# Minibinder design against an ArsR family regulatory protein

The binder covers a mostly helical surface of a bacterial ArsR family regulatory protein from Pseudomonadota, spanning helices near the target's N-terminus and a long helical stretch later in the chain. The binder has 82 residues and two helices. Every structure and binding outcome here is computed, not measured.

Target sequence: MVNNNSPQLDALFQALSDPTRRSMLQALARQPLKVGELAAPFRMSLAAASKHIKVLEGAGLIRREVEGRTHTCHLKAAPMHAGLEWIRHYERFWNSRLDALEALLEADDAAPSIAPPTPTPPASPKRRKRKNKE

Starting binder: SSLEEELKELKELLKKLRKLEKKAKRLFKILEKRIEELDKEAREMLKELREAMDRFFEIVVFMVEMVIAELKKEIEEEEEES

Computed backbone of the complex, before any changes:
């Protein structure tokens, strides 16, 4: 596995960590939008929207097209393609780790652990544990 | 087509990610139940870890879904051109 874009992957995940930015990208997937149009559904100032847009631009997820005074935002999906190989790797790795955890939890339920209790409650711990040595 | 094979692979990845997310949520629920009698700080820590896991899956699922949507659009454009 070769990844020459570790800082780009960091920027990608940071950009996508915010649900507003994810919703902005979904809107752009349907069509290019002017900055004001992109901001309108989110009940935020243009200054706040501009900060989100700069984060998306820095991650390479949008491109601005300038025609006169008009700035139109276009979705650029290329950084998400670059992240897919990392996603495949982490899915395989974590699936195996969670399977191991599940097996451990199931074994613990099926074969009760006999650990000596330190406290002695009013009900006899011996009767409750039965010395079930399995 | 090559695009359709890639789309199939991404749909399988999405299915695997959703299955992994479901497994992780189930295991966190079991852990939360087992530590329910622990002190408040331990319960809050586990809740915070679960919330972080949920946000991580939101991000990775979103990425795969966006690429799937892009590929479907490309496939539709190829079919219109042929």
């Amino acid at each position: 596995m070769v990844n020459n874009n570790s800082p780009q992957l960091d920027a990608l995940f940071q950009a996508l960590s915010d649900p507003t930015r994810r919703s902005m990208l979904q809107a752009l997937a349907r069509q290019p939008l002017k900055v004001g149009e992109l901001a309108a559904p989110f009940r935020m100032s243009l200054a706040a929207a501009s900060k989100h847009i700069k984060v998306l631009e820095g991650a390479g997820l949008i491109r601005r097209e300038v025609e006169g005074r008009t700035h139109t935002c276009h979705l650029k999906a290329a950084p998400m393609h670059a992240g897919l190989e990392w996603i495949r790797h982490y899915e395989r790795f974590w699936n195996s780790r969670l399977d191991a955890l599940e097996a451990l939890l199931e074994a613990d339920d099926a074969a009760p652990s006999i650990a000596p209790p330190t406290p002695t409650p009013p009900a006899s711990p011996k009767r409750r544990k039965r010395k079930n040595k399995e | 087509s090559s695009l359709e094979e890639e789309l199939k692979e991404l749909k399988e990845l999405l299915k695997k990610l959703r299955k992994l997310e479901k497994k992780a949520k189930r295991l966190f629920k079991i852990l939360e139940k087992r530590i329910e009698e622990l002190d408040k700080e331990a319960r809050e820590m586990l809740k915070e870890l679960r919330e972080a896991m949920d946000r991580f899956f939101e991000i990775v699922v979103f990425m795969v879904e966006m690429v799937i949507a892009e590929l479907k659009k490309e496939i539709e454009e190829e079919e219109e051109e042929s």

Each round is compared with the template, the best design so far. Substitutions are always in the binder, and target residues are marked as such.

Round 1. For K23->H + L27->H, predicted binding worsens. In helix 1, K23 forms a salt bridge with target D99 and a hydrogen bond to target N95, whereas H23 has only a hydrogen bond to D99. H27 keeps the leucine's contacts with target L98, L101 and E102, but brings a polar ring to a largely greasy patch. Either change could be responsible, and neither is kept.

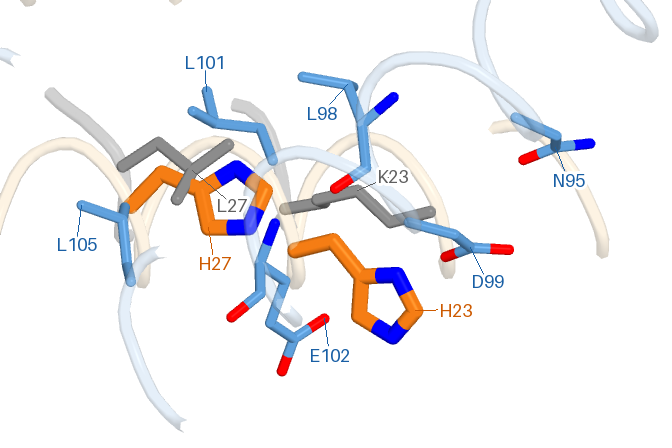
K23->H + L27->H near target N95, L98, D99 and L101, with old side chains in gray, new ones in orange and target residues in blue. Only one of the repeated predictions is pictured each time, with dashes for its possible hydrogen bonds; a bond that most other predictions lack is treated as absent in the text.

Round 2. E9->F + L13->F + E58->F is expected to leave the binder holding the target less tightly. In the template, E9 grazes target R88, L13 rests against target I87, R88 and E91, and E58 pairs with target R22. The variant cannot be placed reliably on the target, so added bulk and the loss of that charge pair are only possible explanations. The template stays.

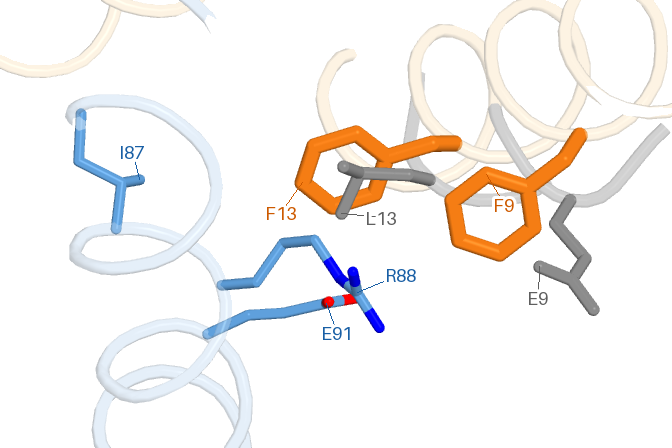
E9->F + L13->F with target I87, R88 and E91.

Round 3. Following L20->N + A69->I, the complex shows about the same predicted binding. N20 keeps the leucine's contacts with target N95 and L98 but loses target E91 and W94, while I69 just reaches target A29 from helix 2. New contacts nearby, including a salt bridge from K23 to target E102, may compensate. The pair is not carried forward.

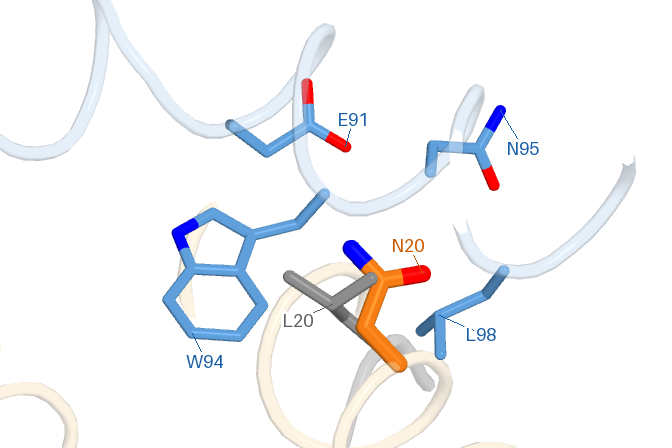
L20->N with target E91, W94, N95 and L98.

Round 4. With F57->N, predicted binding improves. F57, in helix 2, has no lasting contact with the target, whereas the asparagine hydrogen-bonds to target Y90. Binder L20 also gains contact with that tyrosine, and M53 with target W94. A small amide probably suits this site because it can partner the tyrosine's hydroxyl. This design becomes the template.

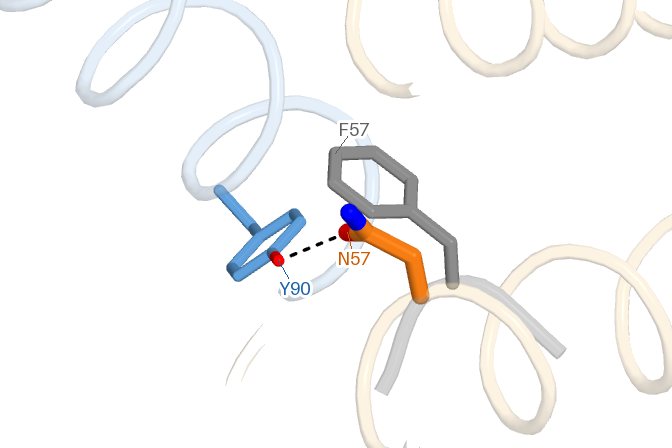
F57->N beside target Y90.

Round 5. E6->D + K23->E + I30->V probably weakens binding, going by the prediction. The shorter D6 loses a hydrogen bond to target H81, and V30 retains little of the isoleucine's contact with target L105. E23 gives up the bonds to target N95 and D99 and puts a negative charge near target E102. Repulsion is a plausible cause, though not an isolated one, and the set is dropped.

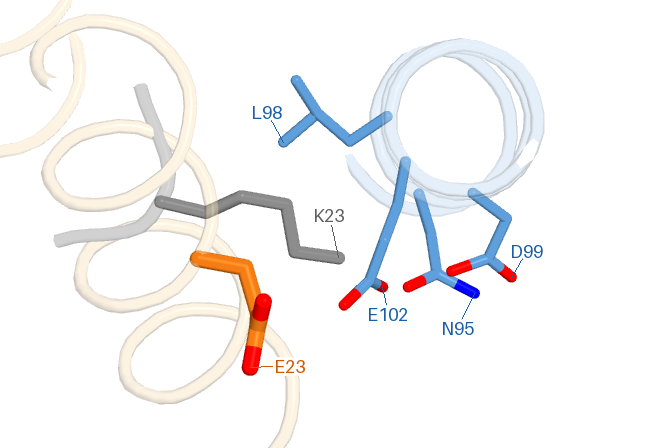
K23->E among target N95, L98, D99 and E102.

Round 6. After L17->F + L27->H + R34->E, the modelled complex shows impaired binding. F17 touches target Y90 but loses target I87 and E91, while H27 keeps the leucine's partners. R34 forms salt bridges with target D108 and D109 and hydrogen-bonds to the backbone of target L105. Glutamate does none of this, as expected of an acid facing acids. The template is unchanged.

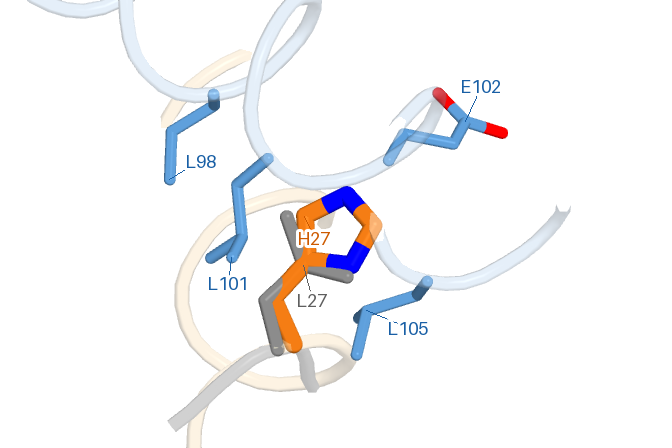
L27->H with target L98, L101, E102 and L105.

Round 7. For F62->E alone, computed binding worsens. The helix 2 phenylalanine lies against target L16, R22, L25 and Q26, and glutamate trades all this packing for a salt bridge to R22. One charge pair apparently cannot replace a broad ring covering hydrophobic surface, so F62 stays.

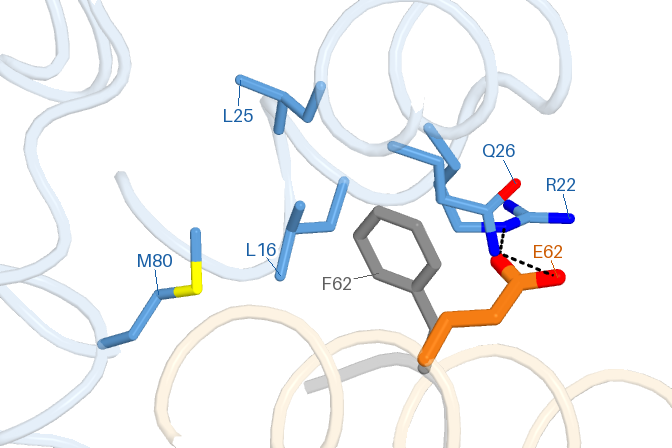
F62->E with target L16, R22, L25 and Q26.

Round 8. K23->H + E58->I + F62->L is predicted to loosen the binder's hold. H23 hydrogen-bonds to target E102 but lacks the salt bridge to target D99, and I58 cannot pair with target R22. L62 reaches target R22 and Q26 but not target L16 or L25. With two charge pairs and some packing lost together, no single cause stands out. None is retained.

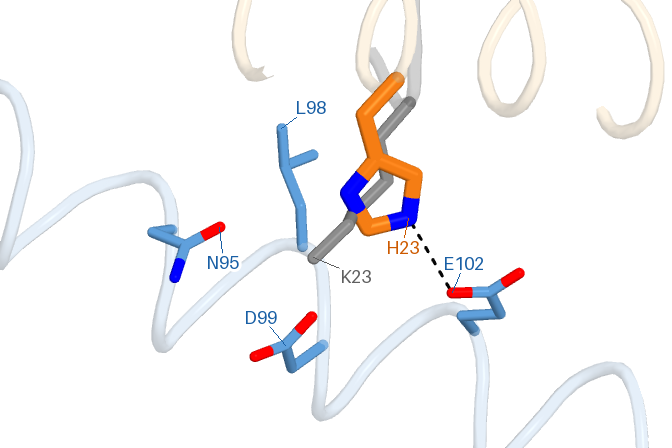
K23->H with target N95, L98, D99 and E102.

Round 9. Following L20->H, predicted binding is impaired. Histidine touches target E91 and hydrogen-bonds to target N95, but loses the leucine's contacts with target Y90, W94 and L98. K23 also loses its own bond to N95. The new polar contact seems a poor exchange for that hydrophobic packing, and L20 remains.

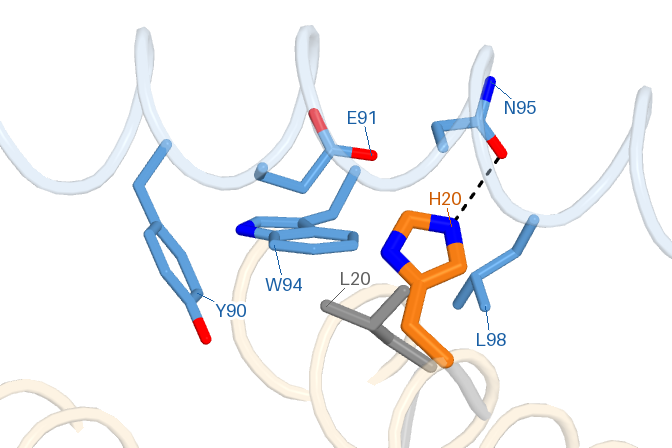
L20->H with target Y90, E91, W94, N95 and L98.

Round 10. With K16->H + L27->P + E58->T, binding worsens in the model. H16 touches target E91 as the lysine does, but T58 loses the salt bridge to target R22. P27 keeps target L101 while losing target L98 and E102. Proline also lacks the backbone NH needed within a helix and may distort helix 1. The template stands.

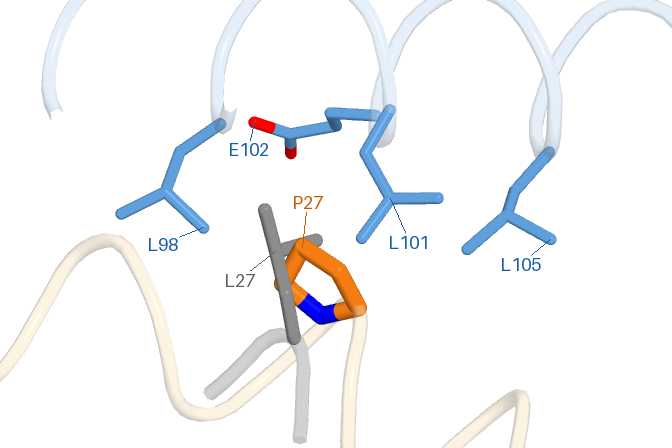
L27->P with target L98, L101, E102 and L105.

Round 11. R50->A is expected to leave the binder holding the target about as tightly. Neither side chain at this helix 2 position engages the target consistently, which fits the neutral result. The substitution is not adopted.

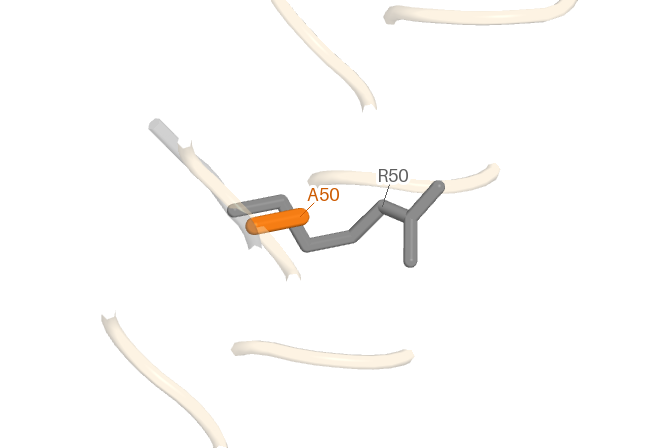
R50->A, with no target residue close enough to draw.

Round 12. After A42->G + M63->V, the complex shows improved predicted binding. Position 42 is off the interface before and after. M63 reaches target L12, F13, L16, M80 and I87, while valine touches only the last two. A compact side chain may let helix 2 seat more easily, but the contacts do not explain the gain or assign it to either change. Both enter the template.

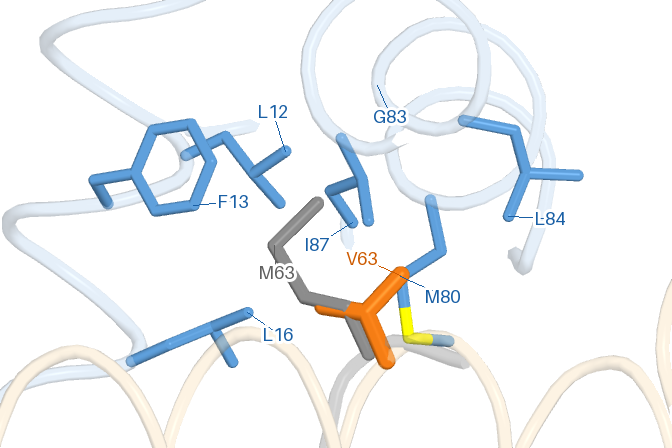
M63->V with target L12, F13, L16, M80 and I87.

Round 13. For E76->A, predicted binding holds roughly level. The residue lies late in helix 2, makes no persistent target contact in either form, and leaves the other contacts unchanged. The template keeps E76.

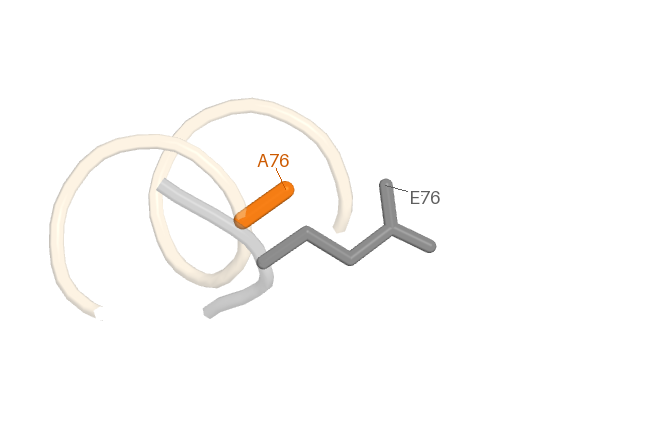
E76->A, with no target residue within drawing range.

Round 14. L20->S likely leaves the binder less tightly bound in the model. Serine loses target Y90 and W94 and only brushes target E91, N95 and L98. As with histidine, the lost aromatic packing may be the cost. Asparagine is tolerated in round 3, but there it comes with a second substitution, on a template whose L20 does not yet touch Y90. L20 is kept.

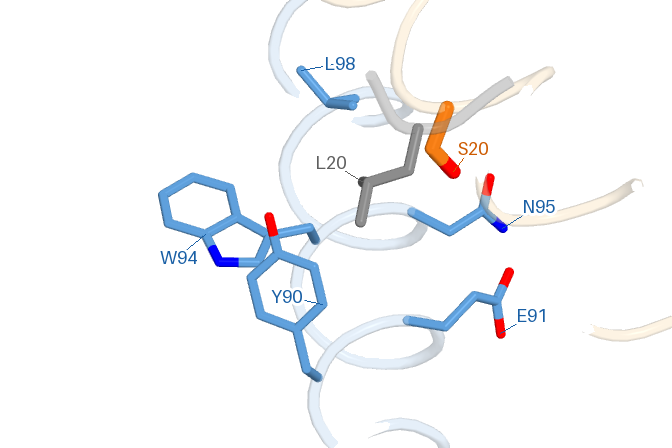
L20->S with target Y90, W94, N95 and L98.

Round 15. Following L49->A + F56->M + M66->V, computed binding improves. Position 49 has no regular target partner, and flexible M56 keeps the phenylalanine's contacts with target F13, W86 and Y90. V66 retains target M80 but gives up target L25, Q26 and L75, while binder E70 settles against target L75 and A77. Less bulk on helix 2 may help the fit, although no single change can be credited. All three join the template.

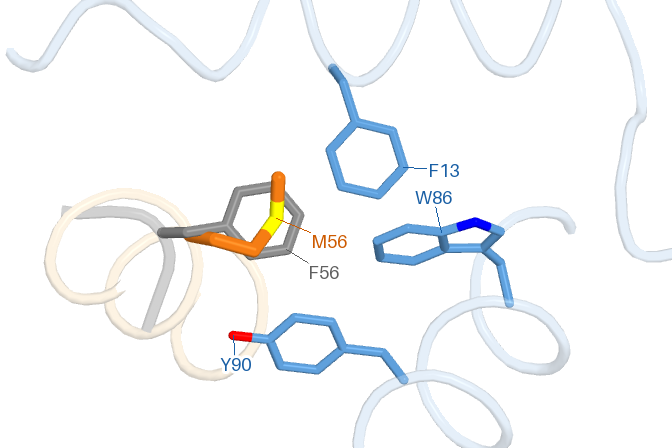
F56->M against target F13, W86 and Y90.

Round 16. With L31->M, predicted binding stays about the same. Both side chains reach from helix 1 to target L101 and L105, suggesting that either hydrophobic residue serves this patch. The template retains L31.

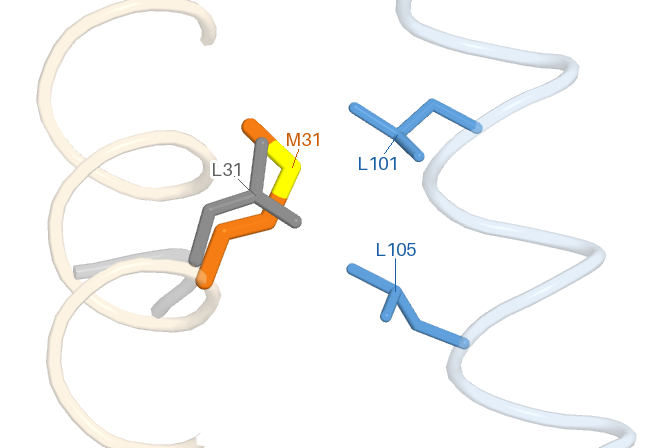
L31->M beside target L101 and L105.

Round 17. E6->D + L17->K + F62->L is predicted to leave the binder far less tightly bound. In the template, E6 only skims target H81, L17 contacts target I87 and E91, and F62 covers target L16, R22, L25, Q26 and M80. The variant has no dependable bound arrangement. A charge beside I87 and a smaller side chain at 62 could both disrupt packing, but their effects cannot be separated. The set is discarded.

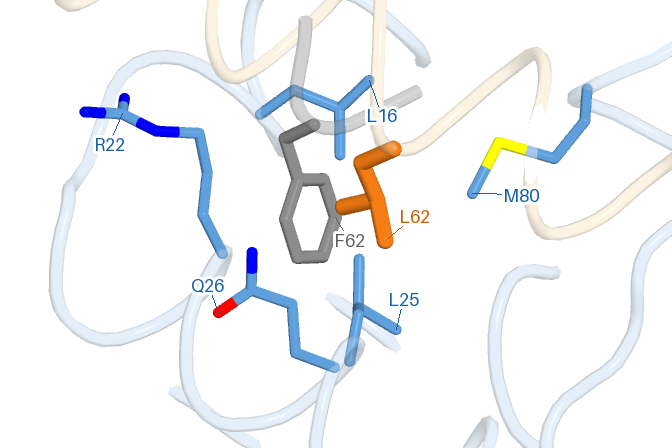
F62->L with target L16, R22, L25, Q26 and M80.

Round 18. After I35->L, the complex shows improved predicted binding. Neither residue keeps up a contact with the target, so the contacts offer no explanation. Leucine generally suits helices better than isoleucine and may steady helix 1. The substitution is carried forward.

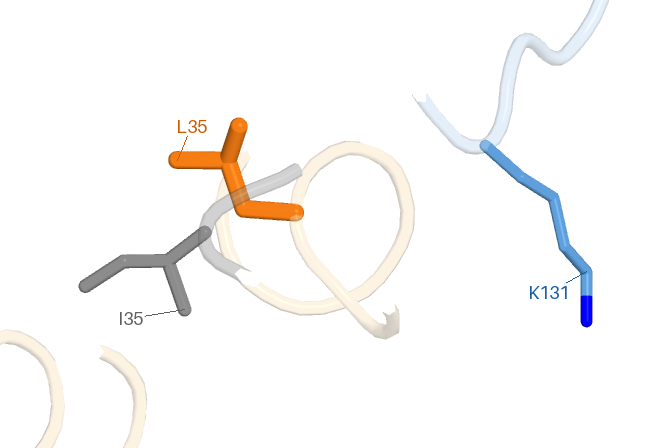
I35->L with target K131.

The best design overall is the one from round 18, carrying I35->L + A42->G + L49->A + F56->M + F57->N + M63->V + M66->V. Its interface is modelled with confidence, and its predicted binding is far better than that of the starting binder.

Final binder: SSLEEELKELKELLKKLRKLEKKAKRLFKILEKRLEELDKEGREMLKEAREAMDRMNEIVVFVVEVVIAELKKEIEEEEEES

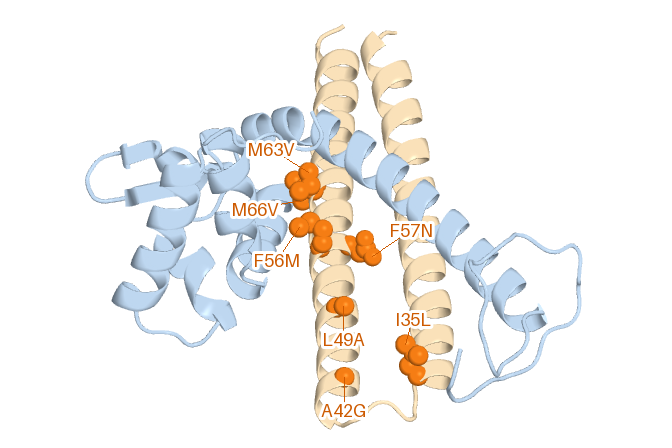
The final complex, with the target in pale blue, the binder in pale orange and side chains that differ from the start as orange spheres.

The predictions favor a binder with a hydrophobic face bordered by matched polar groups. Single substitutions give the firmest evidence: leucine at 20 against target Y90 and W94, asparagine at 57 to hydrogen-bond with Y90, and phenylalanine at 62 over target L16 and L25. Position 31 accepts leucine or methionine.

Evidence from combined substitutions is less direct. It favors leucines at 13, 17 and 27, methionine at 56 among the target's aromatic rings, and compact valines at 63 and 66 near target M80. It also favors complementary charges, with K23 facing target D99, R34 facing target D108 and D109, and E58 facing target R22.

The predictions argue against histidine or serine at 20 and glutamate at 62. More tentatively, they disfavor acids at 23 or 34, lysine at 17, histidine or proline at 27, leucine at 62, and giving up the charge at 23 or 58.